Side-chain replacements in a minibinder against RimP

The surface covered by the binder was an exposed strand edge, with a neighbouring helix and loops, on ribosome maturation factor RimP from a Thermoleophilia bacterium. The binder was a 64-residue miniprotein.

Target sequence: MARHFDRERELHGRIAAALAPALPAIEVLEVELNDPQEKVTVFIDSPDGIGLEDCEAVTHAIRDTCPDFELEVSSPGIERPLRAPDHFREVIGEKVRMRQEGRHRASVVVVEAVDETSGVTVRPEGGESRVVPFEELVRCRLVVEDPFAAAAARKGGRA

Starting binder: GYVRYVERGNLYMMYDDAKQLFTVVRKSTGLEVSFPAKSYEEGVRTLLRNLELLGFSEEDLKKR

Backbone model:
């Protein structure tokens, strides 16, 4: 877990460095490394907003940085990485996938409240609300149903 | 609106929420098909349901 997070952080830095000369207006908000699926997801933003042409340009600019991985490049929005208090305020009432320090798995929780000092209040499905301090937060993203992930889980023809 | 640009196997799958438009391109041949969709996820479901009709195959979805 800690080694995986370190690898994601290192990859983030390499991707940002690869983009800076060619696409200096593009900010890399988050990089997610999925080793089992050999996939890298890069979330980007810019002051003028992000279109598909920007995502295409980023994909091509970082191809050699991630040669063994399938790439996704996406704008902020429903899958925007959540790191700061303002990000969480925008998604109160929504489901997020949250990974915390000291846990080996991410969990799906509903965001209930945000306090800049104490952290974010979340409620797991079927569980009680808890406060997660921001310093314990490894990663958090808004949950969107991924039809390929659902299809892949059912790939044995059970559908 | 958001945008997504996703590589899967031999395909690029793209969604532009402002246009409500899903686009899929076969990397190896450049075959491109676009259709309306209310979301990226709906676009993917439509693609998967109509894969062969749209000119694609299950082979296009496999990792290399």
């Amino acid at each position: 877990m800690a080694r995986h997070f370190d690898r994601e952080r290192e990859l983030h830095g390499r991707i940002a460095a690869a983009l800076a000369p060619a696409l200096p207006a593009i900010e890399v908000l988050e990089v997610e490394l999925n080793d089992p699926q050999e996939k890298v997801t890069v979330f980007i933003d810019s002051p003028d907003g992000i279109g598909l042409e920007d995502c295409e340009a980023v994909t091509h600019a970082i191809r050699d940085t991630c040669p063994d991985f399938e790439l996704e490049v996406s704008s902020p929005g429903i899958e925007r990485p959540l790191r700061a208090p303002d990000h969480f305020r925008e998604v109160i009432g929504e489901k997020v996938r949250m990974r915390q320090e000291g846990r080996h798995r991410a969990s799906v929780v509903v965001v209930e409240a945000v306090d800049e000092t104490s952290g974010v209040t979340v409620r797991p499905e079927g569980g009680e609300s808890r406060v997660v301090p921001f310093e314990e937060l490894v990663r958090c993203r808004l949950v969107v149903e991924d039809p390929f992930a659902a299809a892949a889980a059912r790939k044995g023809g059970r559908a | 609106g958001y945008v997504r640009y996703v590589e899967r196997g031999n395909l690029y799958m793209m969604y532009d929420d402002a246009k409500q438009l899903f686009t899929v391109v076969r990397k190896s041949t450049g075959l491109e098909v676009s259709f309306p969709a209310k979301s990226y996820e709906e676009g993917v479901r439509t693609l998967l349901r109509n894969l062969e009709l749209l000119g694609f195959s299950e082979e296009d979805l496999k990792k290399r």

All structures and binding effects here were computed, and however believable, none was measured.

The binder's first strand paired with the target's edge, V3, Y5 and E7 making backbone hydrogen bonds to target S75, V73 and L71. Its helix lay against the target's tail around F148. Each round modified the template, meaning the best design so far.

Round 1 made the replacement E7D, which was predicted to outperform the starting template. Both acids formed a salt bridge with target R63 and a backbone bond to L71, but aspartate rested against target T59 and R63 instead of E70 and L71. The shorter side chain may have placed the charge more favorably. D7 was carried forward.

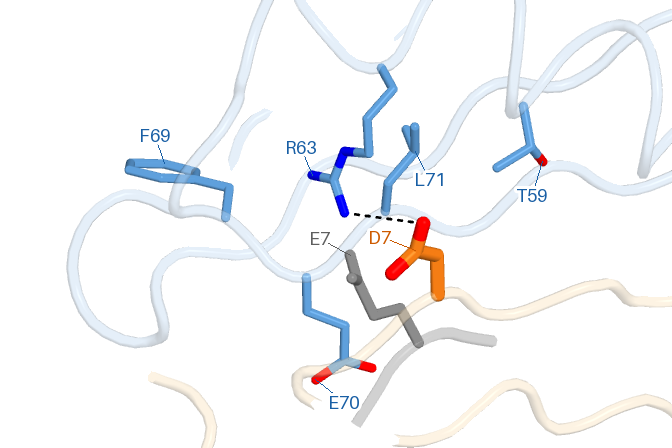
E7D beside target T59, R63, E70 and L71, with the old side chain gray, the new one orange and target residues blue. Each close-up shows one of several predicted models, with close polar atoms joined by dashes; the discussion ignores those that don't recur across predictions.

After R4M, Y5R and L48M in round 2, the binder was expected to hold the target more loosely than the template did. M4 lost the salt bridge to target E72, R5 lost tyrosine's contacts with target L52 and T59, and M48 added target A151 to its F148 contact. Either loss could have mattered, but the effects were not separable.

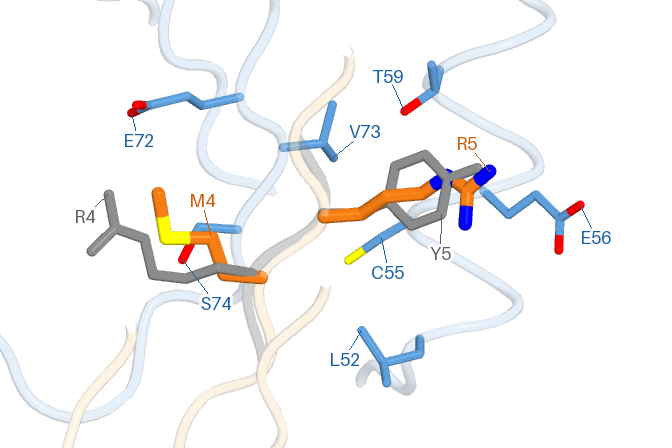
Y5R and R4M with target L52, C55, E56, T59 and E72.

For the L48F variant of round 3, predicted binding stayed about the same. The side chain left target F148 for A151 and K155, apparently an even exchange along the tail. L48 remained in the template.

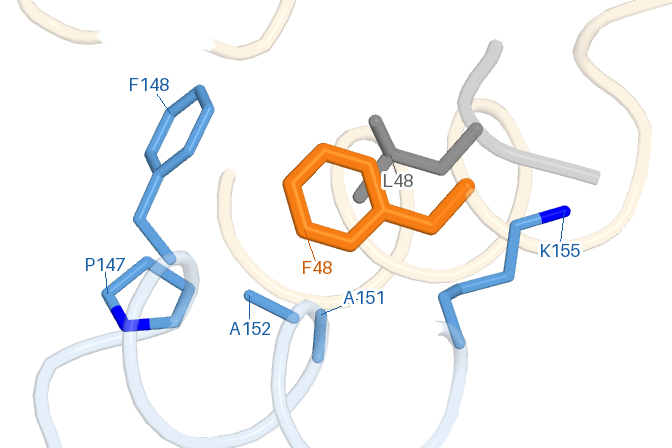
L48F near target F148, A151 and K155.

Round 4 introduced E58D, whose computed standing matched the template's. Either acid formed a salt bridge with target K155, so length seemed unimportant in this binder loop. E58 was retained.

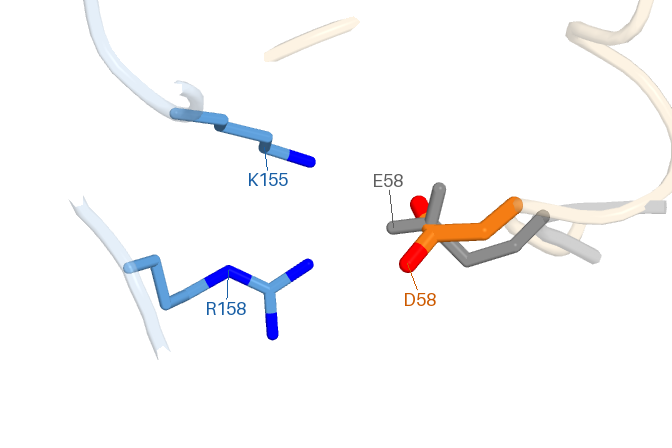
E58D with target K155 and R158.

After Y5F in round 5, the modelled binder held on more tightly than the template. The ring still lay on target C55, E56 and T59 and the backbone still bonded to V73, although contact with target L52 disappeared. The contacts did not explain the gain; possibly the tyrosine hydroxyl had been shielded from water without a compensating hydrogen bond. F5 joined D7 in the template.

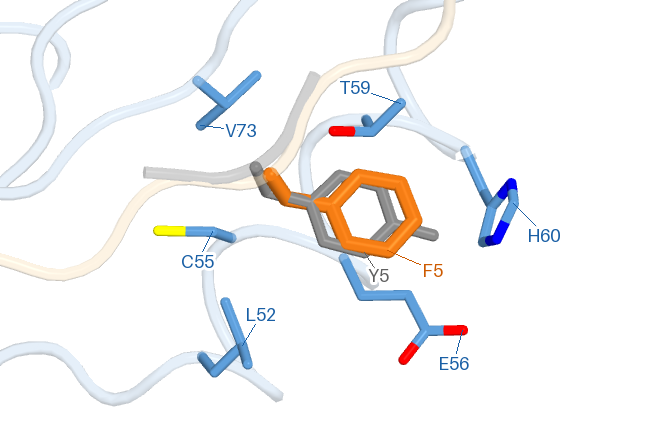
Y5F among target L52, C55, E56, T59 and V73.

For the R4K variant of round 6, binding was predicted to persist essentially unchanged. Lysine preserved the salt bridge to target E72 and touched S74, to which arginine had hydrogen bonded. Positive charge therefore looked more important than the group carrying it. R4 stayed.

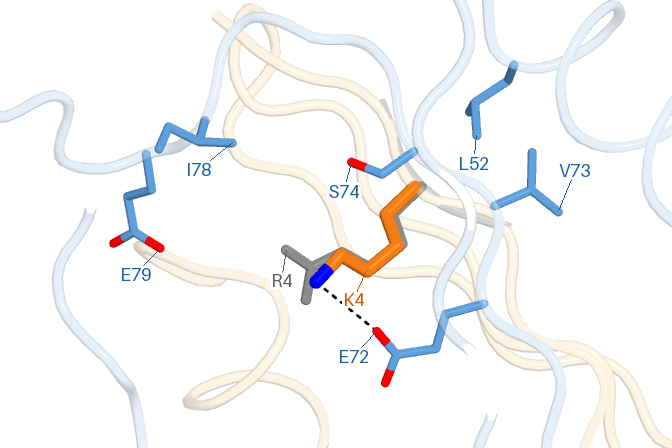
R4K beside target E72 and S74.

Round 7 combined V3T, M13R and K63E, a set predicted to fall far below the template. T3 kept the backbone pairing with target S75 but lost I50. R13 gave up target F148, and E63 lost lysine's hydrogen bonds to the backbone of target Q37 and E38. Making two nonpolar contact residues polar while reversing a charge offered several possible causes, none isolated.

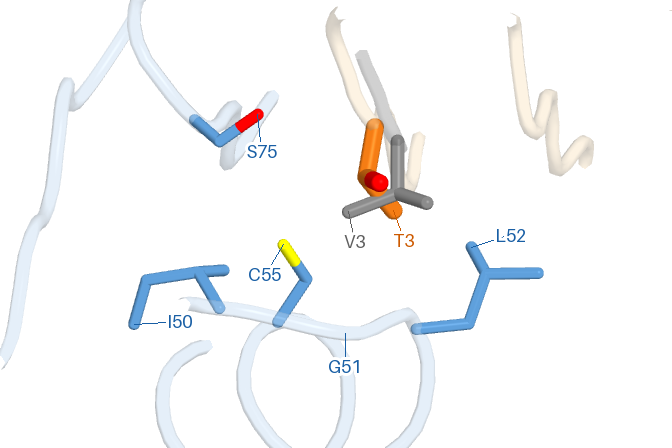
V3T with target I50, G51, L52 and S75.

After F5L in round 8, the computed hold on the target was far looser than the template's. Leucine touched the same target residues, C55, E56 and T59, so a change of partners at this position was not the explanation. A broad, flat ring probably covered this helix face better than a smaller branched chain. Elsewhere, binder R8 and E58 lost contact with target F148 and K155, respectively.

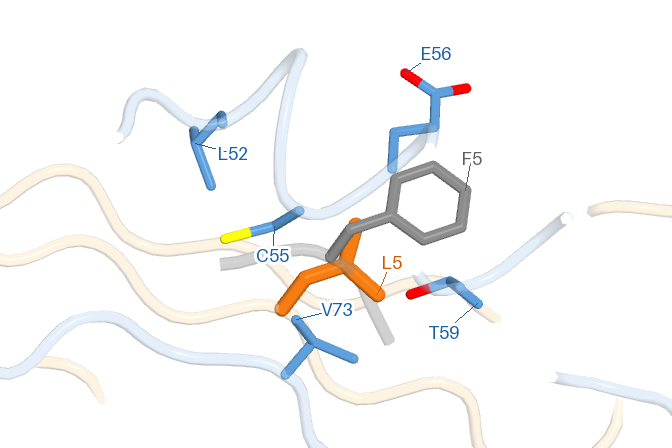
F5L against target C55, E56 and T59.

For the Y2R, D7S and Y15S variant of round 9, predicted binding deteriorated sharply, and the binder shifted on the target. R2 left target I78, hydrogen bonded to S74 and approached the like-charged R141. S7 had no salt bridge to target R63, and S15 lost a marginal contact with target L52. Binder V3 also slipped off target I50 and G51. Removing the acid was a plausible cause, though any of the three could have contributed.

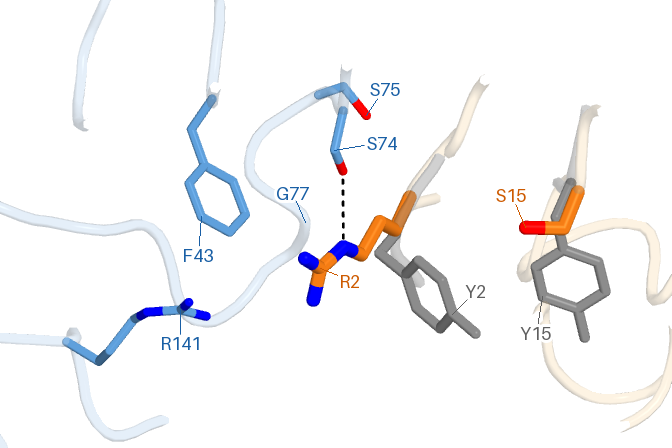
Y2R and Y15S with target S74, G77 and R141, the old binder superimposed on the new pose.

Round 10 brought together Y2M, D7N and R8E, which underperformed the template by a wide predicted margin. No reliable placement of the binder emerged, leaving the new contacts unknown. Previously, Y2 had touched target I78, while D7 and R8 had paired with target R63 and E70. Neutralizing one charge and reversing the next would presumably have undone both salt bridges.

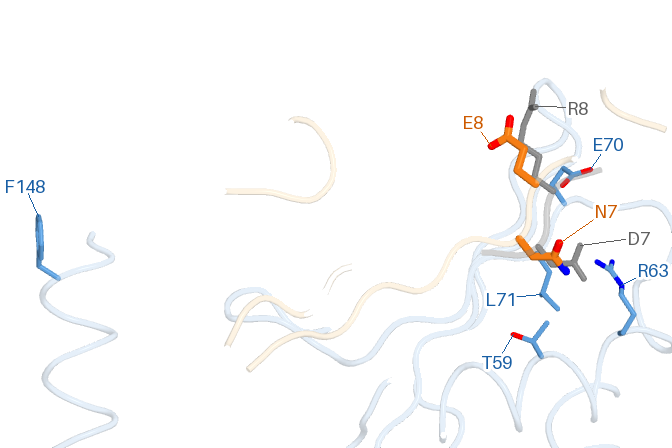
D7N and R8E with target R63, E70 and F148.

After R8I in round 11, the binder was expected to grip less firmly than the template. Isoleucine still touched target E70 and F148 but could not form arginine's salt bridge with E70. This suggested that packing alone was an inadequate substitute for the charge.

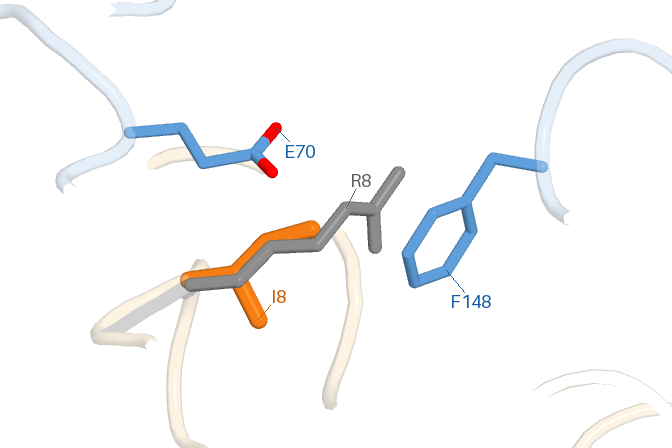
R8I beside target E70 and F148.

For the V3L variant of round 12, modelled binding weakened. Leucine retained the contacts with target I50, G51 and L52 and the backbone pairing with S75, and now also leaned on S75. No lost contact at this position accounted for the decline; perhaps compact, beta-branched valine better suited both the space and the strand.

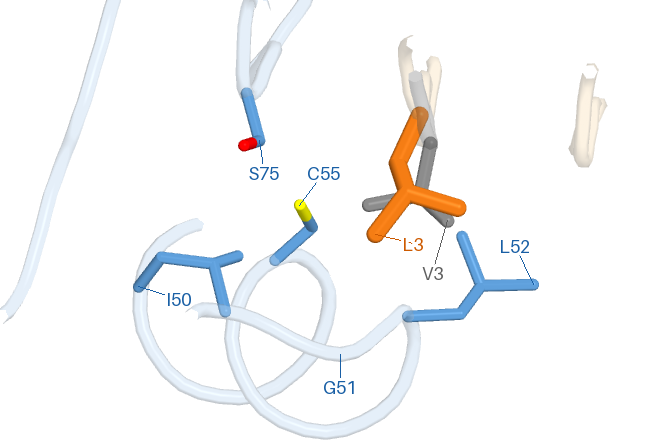
V3L among target I50, G51, L52 and S75.

Round 13 tested D7M, whose predicted standing was far beneath the template's. Methionine lay against target T59 and R63 and kept the backbone bond to L71, but the salt bridge to R63 was gone. As a single replacement, it gave the clearest evidence that this position needed an acid.

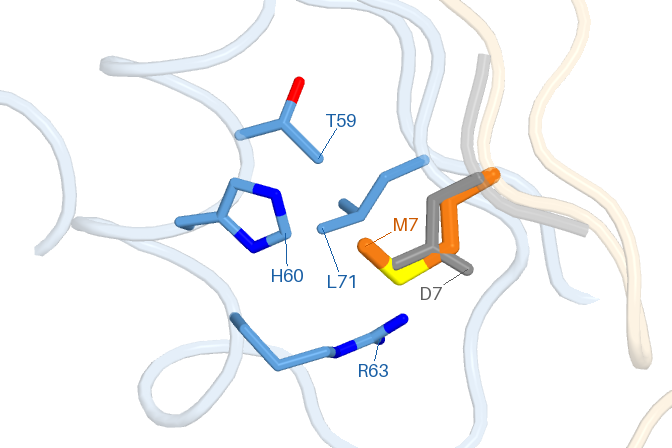
D7M with target T59, R63 and L71.

After E58P in round 14, the binder was computed to hold on about as tightly as the template. Proline lost the salt bridge to target K155 and found no lasting contact in its place, implying that this peripheral pair contributed little. The template still carried only E7D and Y5F.

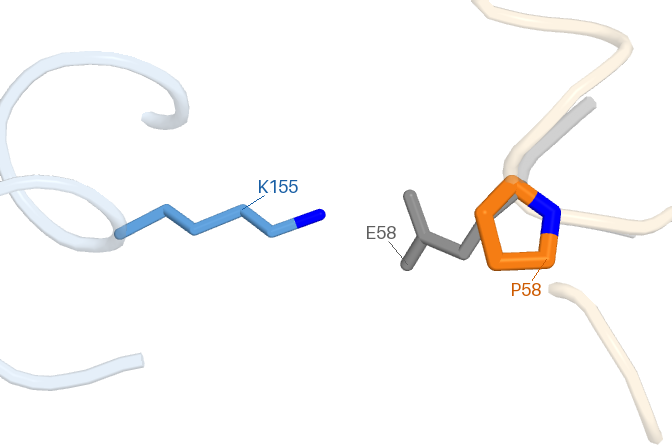
E58P near target K155.

For the Y2R, L51P and E52K variant of round 15, predicted binding improved. R2 traded tyrosine's contact with target I78 for a salt bridge to E72 and hydrogen bonds to S74 and the S75 backbone. Binder positions 51 and 52 made no persistent target contact before or after, and binder R8 and M13 parted from target F148. R2 was the most visible candidate for the gain, but P51 and K52 might have acted through loop shape or overall charge. Y2R had found partly different partners in round 9, so its context evidently mattered. All three were carried forward.

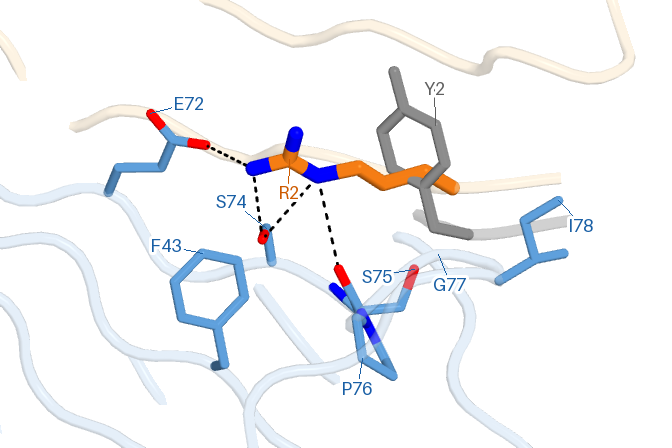
Y2R with target E72, S74, S75 and I78.

Round 16 made the replacement R4Y, predicted to underperform the new template greatly. Tyrosine still touched target E72 and S74 and removed a like-charge approach to K39. However, target E72 lost its salt bridges to both binder positions 4 and 2, which probably outweighed that relief and the restored contacts with target F148. R4 was kept.

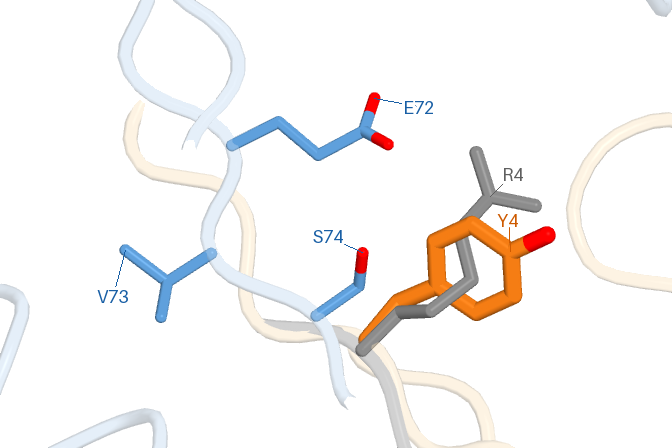
R4Y with target E72, V73 and S74, the old binder superimposed on the new pose.

The best design overall came from round 15 and carried Y2R, Y5F, E7D, L51P and E52K. It was predicted to bind far better than the starting binder, with a confidently modelled interface.

Final binder: GRVRFVDRGNLYMMYDDAKQLFTVVRKSTGLEVSFPAKSYEEGVRTLLRNPKLLGFSEEDLKKR

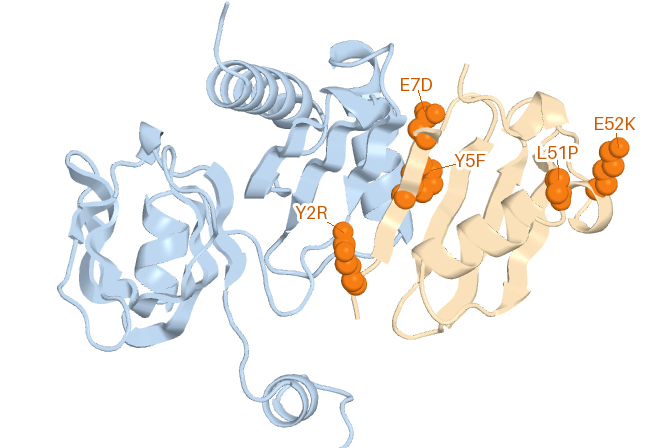
The final complex, with the target pale blue, the binder pale orange and side chains that differ from the start as orange spheres.

Taken together, the predictions favored a binder strand paired with target L71, V73 and S75. On one face, they preferred valine at binder position 3 against target I50, G51 and L52, phenylalanine at 5 against the target helix, and an acid, best aspartate, at 7 opposite target R63. On the other, they preferred positive charges: arginine or lysine at 4 for target E72, and arginine at 8 for target E70. Arginine at 2 also reached E72, though it was favored only in company with P51 and K52.

The predictions argued against leucine at binder positions 3 or 5 and against uncharged residues at 4, 7 or 8, even where packing survived. The single replacements at binder positions 48 and 58, facing the target's tail, made little predicted difference.